The target was YgiN, a bacterial quinol monooxygenase. The site on it consisted of a helical stretch, an adjoining strand and nearby loops.

Target sequence: MLIVTGTIELDEDSVAPAREAARVMMEETRREDGCLTYEFAQVIGTETRFRIYEEWRDRAALEAHFATPHMATFRAALAGLNVVSRRLVTISDGRIEPL

Starting binder, a 94-residue helical miniprotein: DKLKEKIEKMIEFAEKKAKKEKKNSIKYKMYISFADLYKQILKRLKKHDKKSGKLSKKEKKKEEKAIKNFFLNAADEYALYFGSDFVKEFLLNN

Here is the predicted structure of the unmutated complex.
Amino acid sequence: MLIVTGTIELDEDSVAPAREAARVMMEETRREDGCLTYEFAQVIGTETRFRIYEEWRDRAALEAHFATPHMATFRAALAGLNVVSRRLVTISDGRIEPL
Amino acid sequence: DKLKEKIEKMIEFAEKKAKKEKKNSIKYKMYISFADLYKQILKRLKKHDKKSGKLSKKEKKKEEKAIKNFFLNAADEYALYFGSDFVKEFLLNN
Repeated sequence: MLIVTGTIELDEDSVAPAREAARVMMEETRREDGCLTYEFAQVIGTETRFRIYEEWRDRAALEAHFATPHMATFRAALAGLNVVSRRLVTISDGRIEPL
Repeated sequence: DKLKEKIEKMIEFAEKKAKKEKKNSIKYKMYISFADLYKQILKRLKKHDKKSGKLSKKEKKKEEKAIKNFFLNAADEYALYFGSDFVKEFLLNN
């Protein structure tokens, strides 16, 4: 299992259109074979900072995700916006256990 | 102008890499998607150049920064897929 997580910062004017594009992206991505979790969440106390949390069955599933039509649509939607920063990492070899 | 030349070199670089891959492979699709992303940045830059005289100084500066951020964020996005060695090769050639 592979985790992708991090933060995105948007310009204020980009927030509303990015939220709509992300809504569609989440709907389509959750239907992919190998997508276990796919979430964009707005950070409490901010208007412009978003937390990204994704879980993928394996790296092949993540690679297939990057080649999907809905990913291309999402990239096109963001092309007219101002994504101020993006910091994402992958976490591999993690073991998920209850607290 | 320098940014325009860098973007054009990025498109050329990505298309050359795609030619070395099997057509419709994941790597082929990613290199083509990378080239298309930089083509979108180039289109936005050219549109800005045509309209910048009609914008305030504040609006012009904001759009130019947004285009630069788009360029840099595109490179970071594909580093997630290809790893840091791709990003280093990309930066060294441009």

All structures and binding effects described here were computed, and none was measured.

The starting binder met the site with its second and third helices. From helix 2, Met30 lay against target Phe66, Ser33 hydrogen-bonded to target Arg75, and Arg44 reached the target backbone. From helix 3, Phe70 touched target Ala79, while Lys62 and Glu77 formed salt bridges. Each mutant was made from the current lead, the best design up to that point.

The predicted affinity of the A66E+E77D mutant decreased. Binder Ala66 had rested against target Asn82, and binder Glu77 had paired with target Arg75 and Arg86. Glutamate added bulk and charge at 66, while aspartate shortened the reach at 77. Either could have hurt, but the mutant could not be placed reliably on the target, and it was set aside.

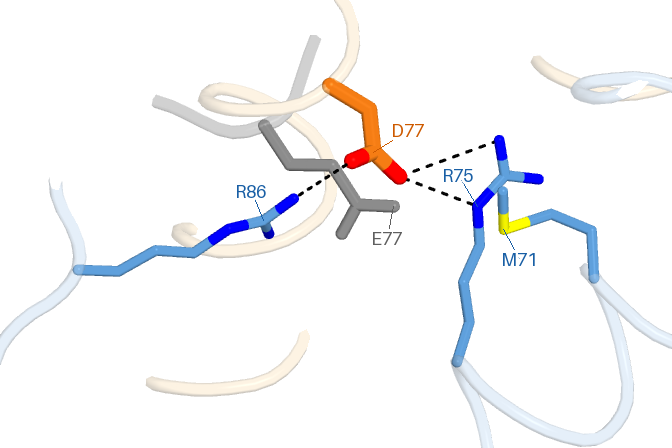
E77D is shown with the old side chain in gray, the new one in orange, and target Met71, Arg75 and Arg86 in blue. Throughout, dashed lines are the polar contacts of just the one model drawn; the discussion ignores those that don't recur across predictions.

Q40W+Y81R was expected to weaken binding. Binder Gln40 had only grazed the site, whereas binder Tyr81 had leaned on target Phe66 and bonded through its backbone to target Arg59. No dependable complex emerged. Exchanging an aromatic ring for a positive charge near target arginines may have been costly, although the bulky tryptophan could also have been responsible.

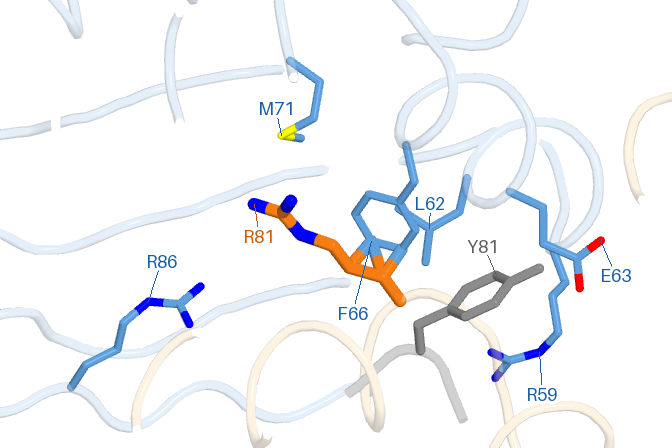
Y81R is shown with target residues including Arg59, Leu62, Phe66 and Arg86.

Computed binding by the R44L+K62N mutant trailed that of the current lead, still the starting design. Binder Arg44 had hydrogen-bonded to the backbone of target Ala79 and Leu81, and binder Lys62 had paired with target Asp11 and Asp13. A leucine side chain cannot donate hydrogen bonds and asparagine has no charge, so both interactions probably suffered, though the new arrangement was uncertain.

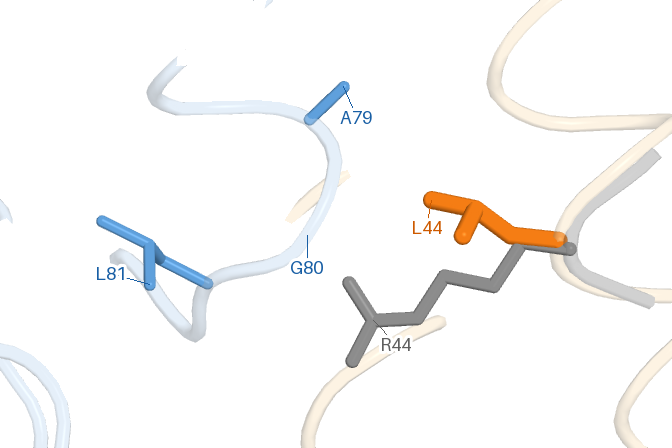
R44L, laid onto the earlier design's pose, is shown beside target Ala79, Gly80 and Leu81.

S33Q+N73F gave a better predicted binder. Binder Gln33 kept serine's hydrogen bond to target Arg75 and, being longer, also bonded to the backbone of target Ala67 and nestled against Ala67 and Ala72. Binder Phe73 gave up asparagine's bond to the backbone of target Val83 and instead lay along the target strand from Val83 to Arg86. Elsewhere, the binder gained packing at target Ala67, Ala76 and Leu78, while losing a contact with Gly80 and the salt bridge to Asp13. Broader coverage of the surface probably outweighed these losses, though neither substitution could be credited alone. This mutant became the current lead.

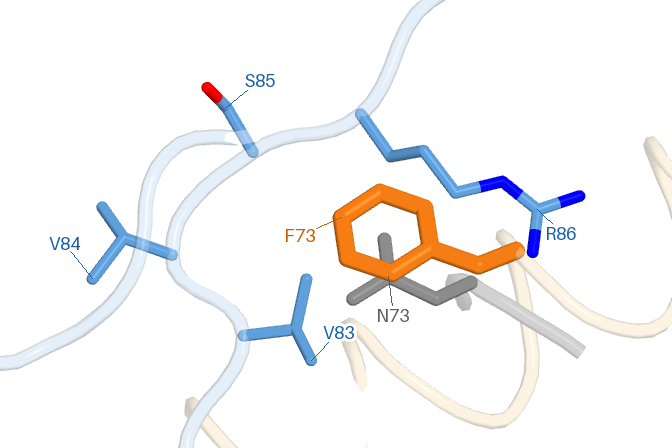
N73F is shown with target Val83, Val84, Ser85 and Arg86.

After R44N+E77W, the modelled interface was plausibly far less stable. No trustworthy geometry was found. Asparagine was probably too short to reach the target backbone as binder Arg44 had, and tryptophan could not replace the salt bridges of binder Glu77.

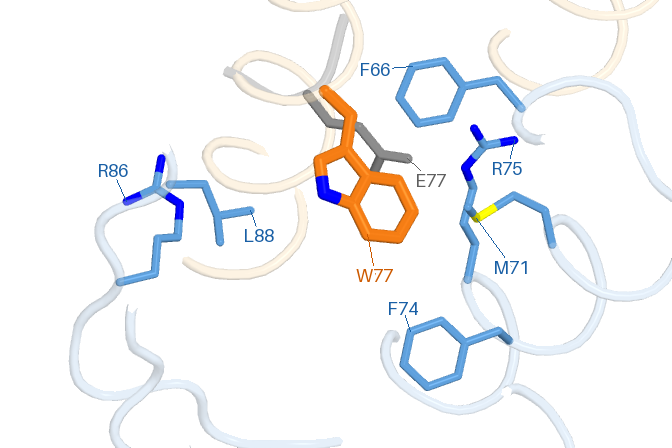
E77W is shown with target residues including Phe66, Phe74, Arg75 and Arg86.

The computed affinity of the N69A+F73H mutant fell sharply. Binder Asn69 had bonded to the backbone of target Val84, on the strand covered by binder Phe73. Alanine removed the amide, and histidine offered a smaller, more polar ring. The pair may have loosened the hold on this strand, although the new contacts could not be established.

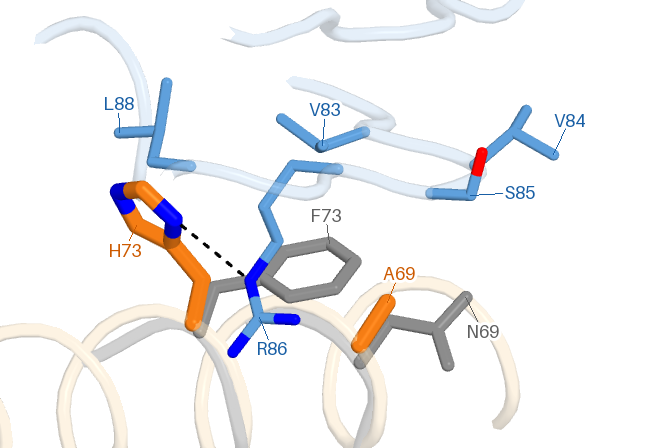
N69A and F73H are shown with target Val83 through Arg86 and Leu88.

The expectation for D76S+E77A was much weaker binding. Binder Asp76 had made no lasting contact, whereas binder Glu77 had bridged target Arg75 and Arg86. The mutant's position was unresolved. Loss of those salt bridges was the simplest explanation, but removing the neighboring negative charge might have contributed.

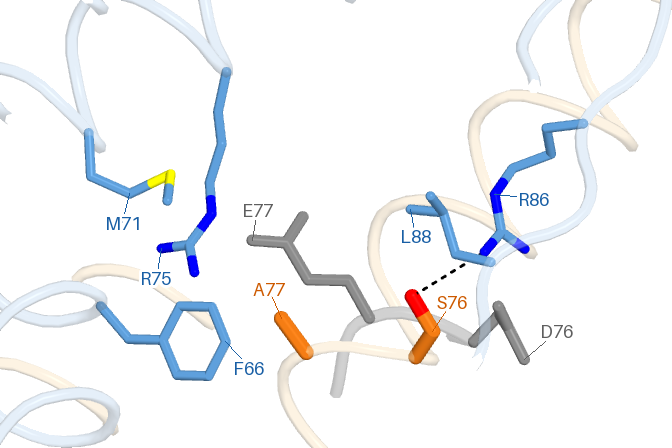
D76S and E77A are shown with target residues including Met71, Arg75 and Arg86.

Predicted binding by the R44I mutant fell far behind that of the current lead. No reliable complex was obtained, but this single substitution isolated the importance of binder Arg44. Arginine's long side chain can donate hydrogen bonds to carbonyls exposed at the end of a helix, as around target Ala79 and Leu81. Short, nonpolar isoleucine presumably forfeited that anchor.

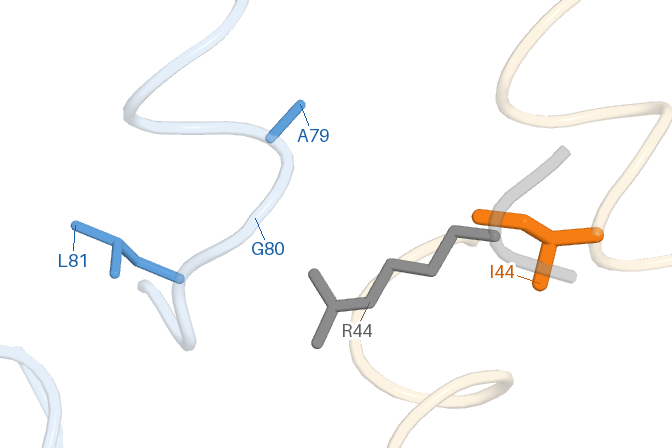
R44I is shown with target Ala79, Gly80 and Leu81.

L37F+E77K made a far worse binder in the prediction. Binder Leu37 and Glu77 had both touched target Arg75. Lysine reversed the charge facing target Arg75 and Arg86, making repulsion a likely cause. With no settled placement, however, the effect of the larger ring at 37 remained unknown.

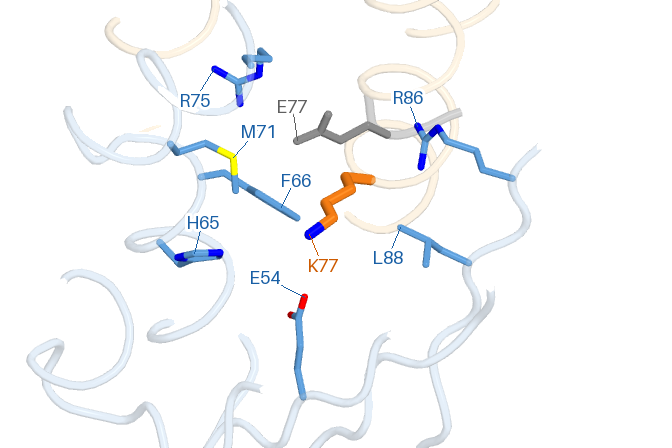
E77K is shown with target residues including Glu54, Phe66, Arg75 and Arg86.

The computed interface after L37F+Q40Y was plausibly less stable. Binder Phe37 lost leucine's packing against target Arg75 and merely brushed target Ala79. Binder Tyr40 found no consistent partner, whereas glutamine had touched target Ala76. Binder Phe73 also exchanged contact with target Ser85 for Leu78. The new rings apparently fitted the target helix less well than the smaller side chains, and the lead was unchanged.

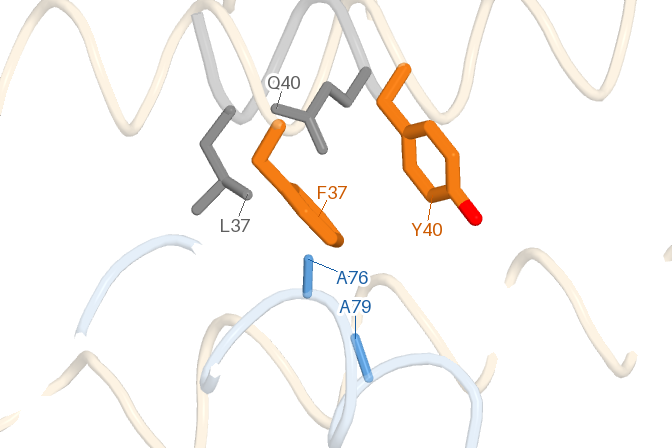
L37F and Q40Y are shown with target Ala76 and Ala79, the old binder laid onto the new pose.

The predicted affinity of the M30I+F90V mutant increased. Binder Ile30 touched target Phe66 and Ala67 just as methionine had, and binder Phe34 gained packing against target Arg75. Position 90, in binder helix 4, made no regular target contact before or after. The less flexible isoleucine may have steadied the interface, or valine may have altered the binder's own packing. Both substitutions were carried forward.

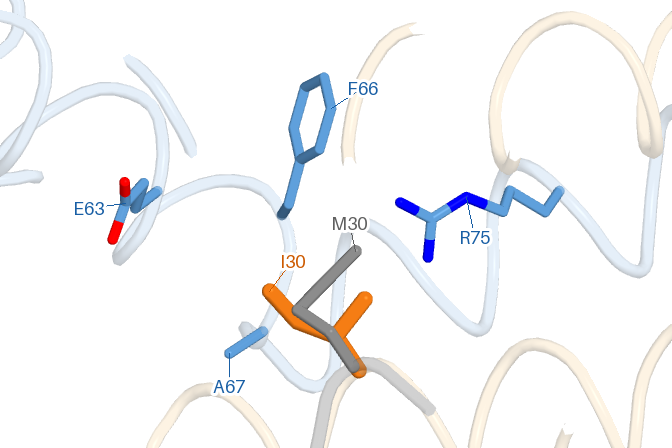
M30I is shown with target Glu63, Phe66, Ala67 and Arg75.

F86Y was expected to strengthen binding. Neither phenylalanine nor tyrosine at this position in binder helix 4 consistently touched the target, so the contacts did not explain the gain. The added hydroxyl might have suited the binder's own fold or surface. The substitution joined the current lead.

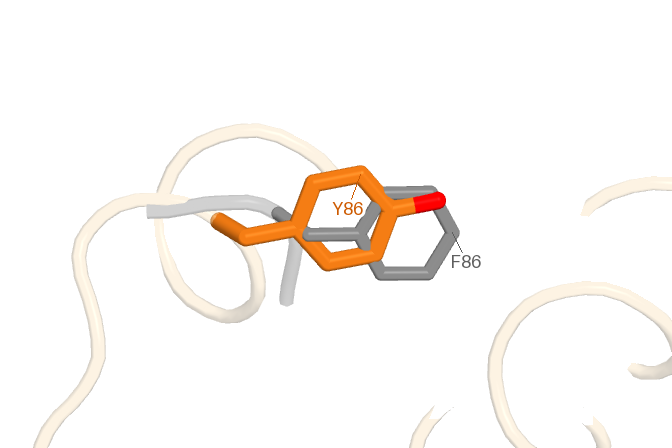
F86Y is shown with no target residue near enough to be drawn.

Modelled binding by the K50R+E77D mutant trailed that of the current lead. Binder position 50 did not engage the target with either residue, and binder Asp77 retained the salt bridges to target Arg75 and Arg86. The contacts thus offered no clear cause. A shorter side chain may have made poorer bridges, in keeping with the earlier E77D mutant, but this substitution was never tested alone.

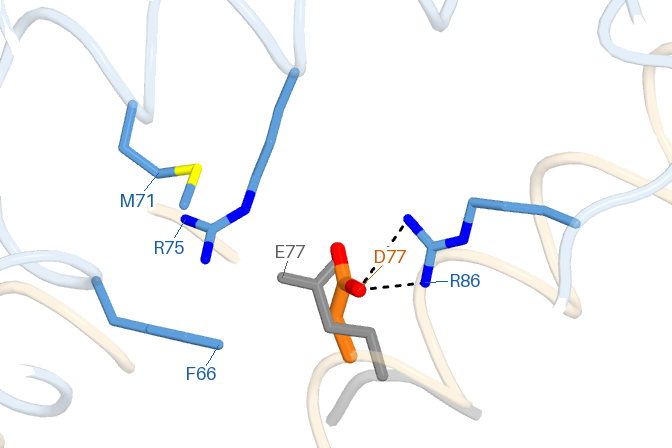
E77D is shown with target Phe66, Met71, Arg75 and Arg86.

I30N+Q33S yielded a much worse predicted binder. Binder Asn30 still touched target Phe66 and Ala67 and added bonds to the backbone of Glu63 and Ala67. Binder Ser33 kept only the bond to target Arg75, losing glutamine's contacts with target Ala67, Thr68 and Ala72. Other contacts shifted along both binding helices. The new hydrogen bonds apparently could not repay the cost of placing a polar amide against a hydrophobic patch, of shortening residue 33, or of both.

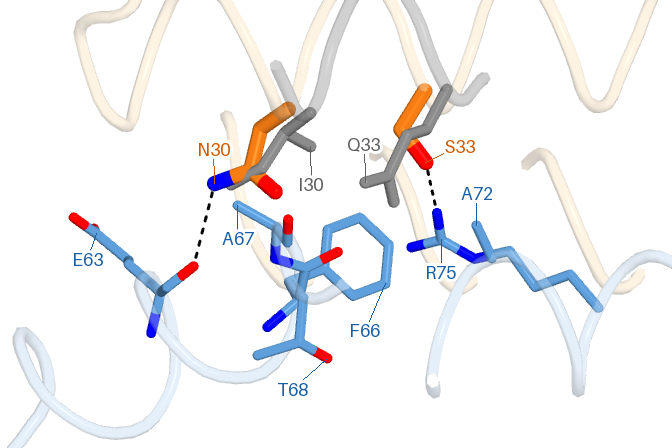
I30N and Q33S are shown with target Glu63, Phe66, Ala67, Thr68, Ala72 and Arg75.

After Q33N+E77Y, the predicted interface was plausibly much less stable. The binding geometry was uncertain. Asparagine preserved the amide of binder Gln33 but may have been too short to span from target Arg75 to the backbone of Ala67 and Thr68. Tyrosine, meanwhile, removed the charge that had paired with the target arginines.

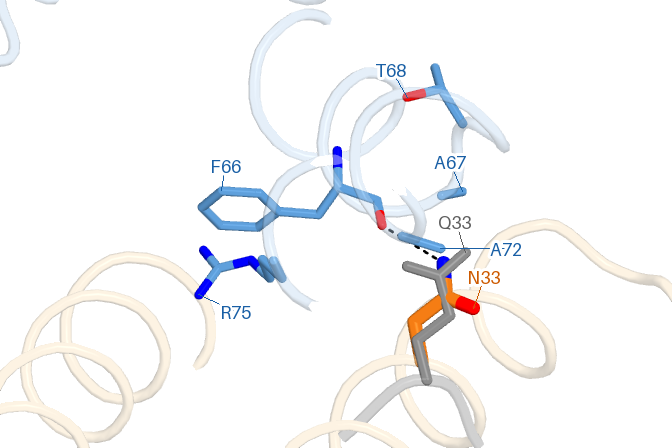
Q33N is shown with target Phe66, Ala67, Thr68, Ala72 and Arg75.

The computed affinity of the Q33E+Q40E mutant decreased greatly. In the current lead, binder Gln33 had bonded to the backbone of target Ala67 and Thr68, and binder Gln40 to that of target Ala76. Glutamate matches glutamine in length but cannot donate hydrogen bonds to carbonyls. This offered a likely reason, although no convincing complex was available to check it.

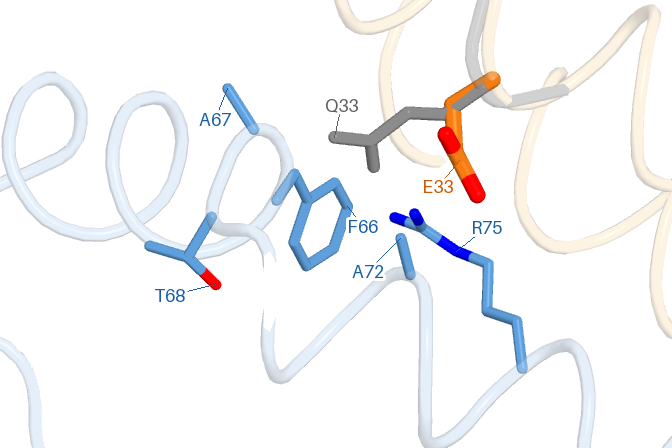
Q33E is shown with target Phe66, Ala67, Thr68, Ala72 and Arg75.

The best design overall carried M30I+S33Q+N73F+F86Y+F90V. It was predicted to bind far better than the starting design, and its interface was modelled with confidence.

Final sequence: DKLKEKIEKMIEFAEKKAKKEKKNSIKYKIYIQFADLYKQILKRLKKHDKKSGKLSKKEKKKEEKAIKNFFLFAADEYALYFGSDYVKEVLLNN

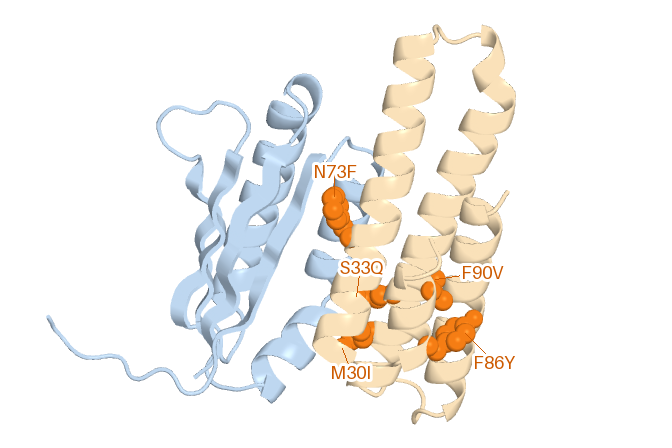
The final complex is shown with the target in pale blue, the binder in pale orange, and the side chains that differ from the start as orange spheres.

Taken together, the predictions favored a binder that joined long polar side chains with closely fitted nonpolar ones. On binder helix 2, they favored Gln33 and Arg44 as hydrogen-bond donors to the target backbone, hydrophobic Ile30 against target Phe66, and moderately sized Leu37 and Gln40. On binder helix 3, they favored Asn69 and aromatic Phe73 along the target strand, negatively charged Glu77 between target Arg75 and Arg86, and aromatic Tyr81 against target Leu62, Phe66 and Thr90. Binder Tyr86 helped without steady target contact. Only positions 44 and 86 were tested singly, so the other preferences were less certain. The predictions disfavored replacing binder Arg44, as well as mutants that shortened or charged Gln33, made Ile30 or Phe73 more polar, put large rings at 37 and 40, or changed the length or charge of Glu77.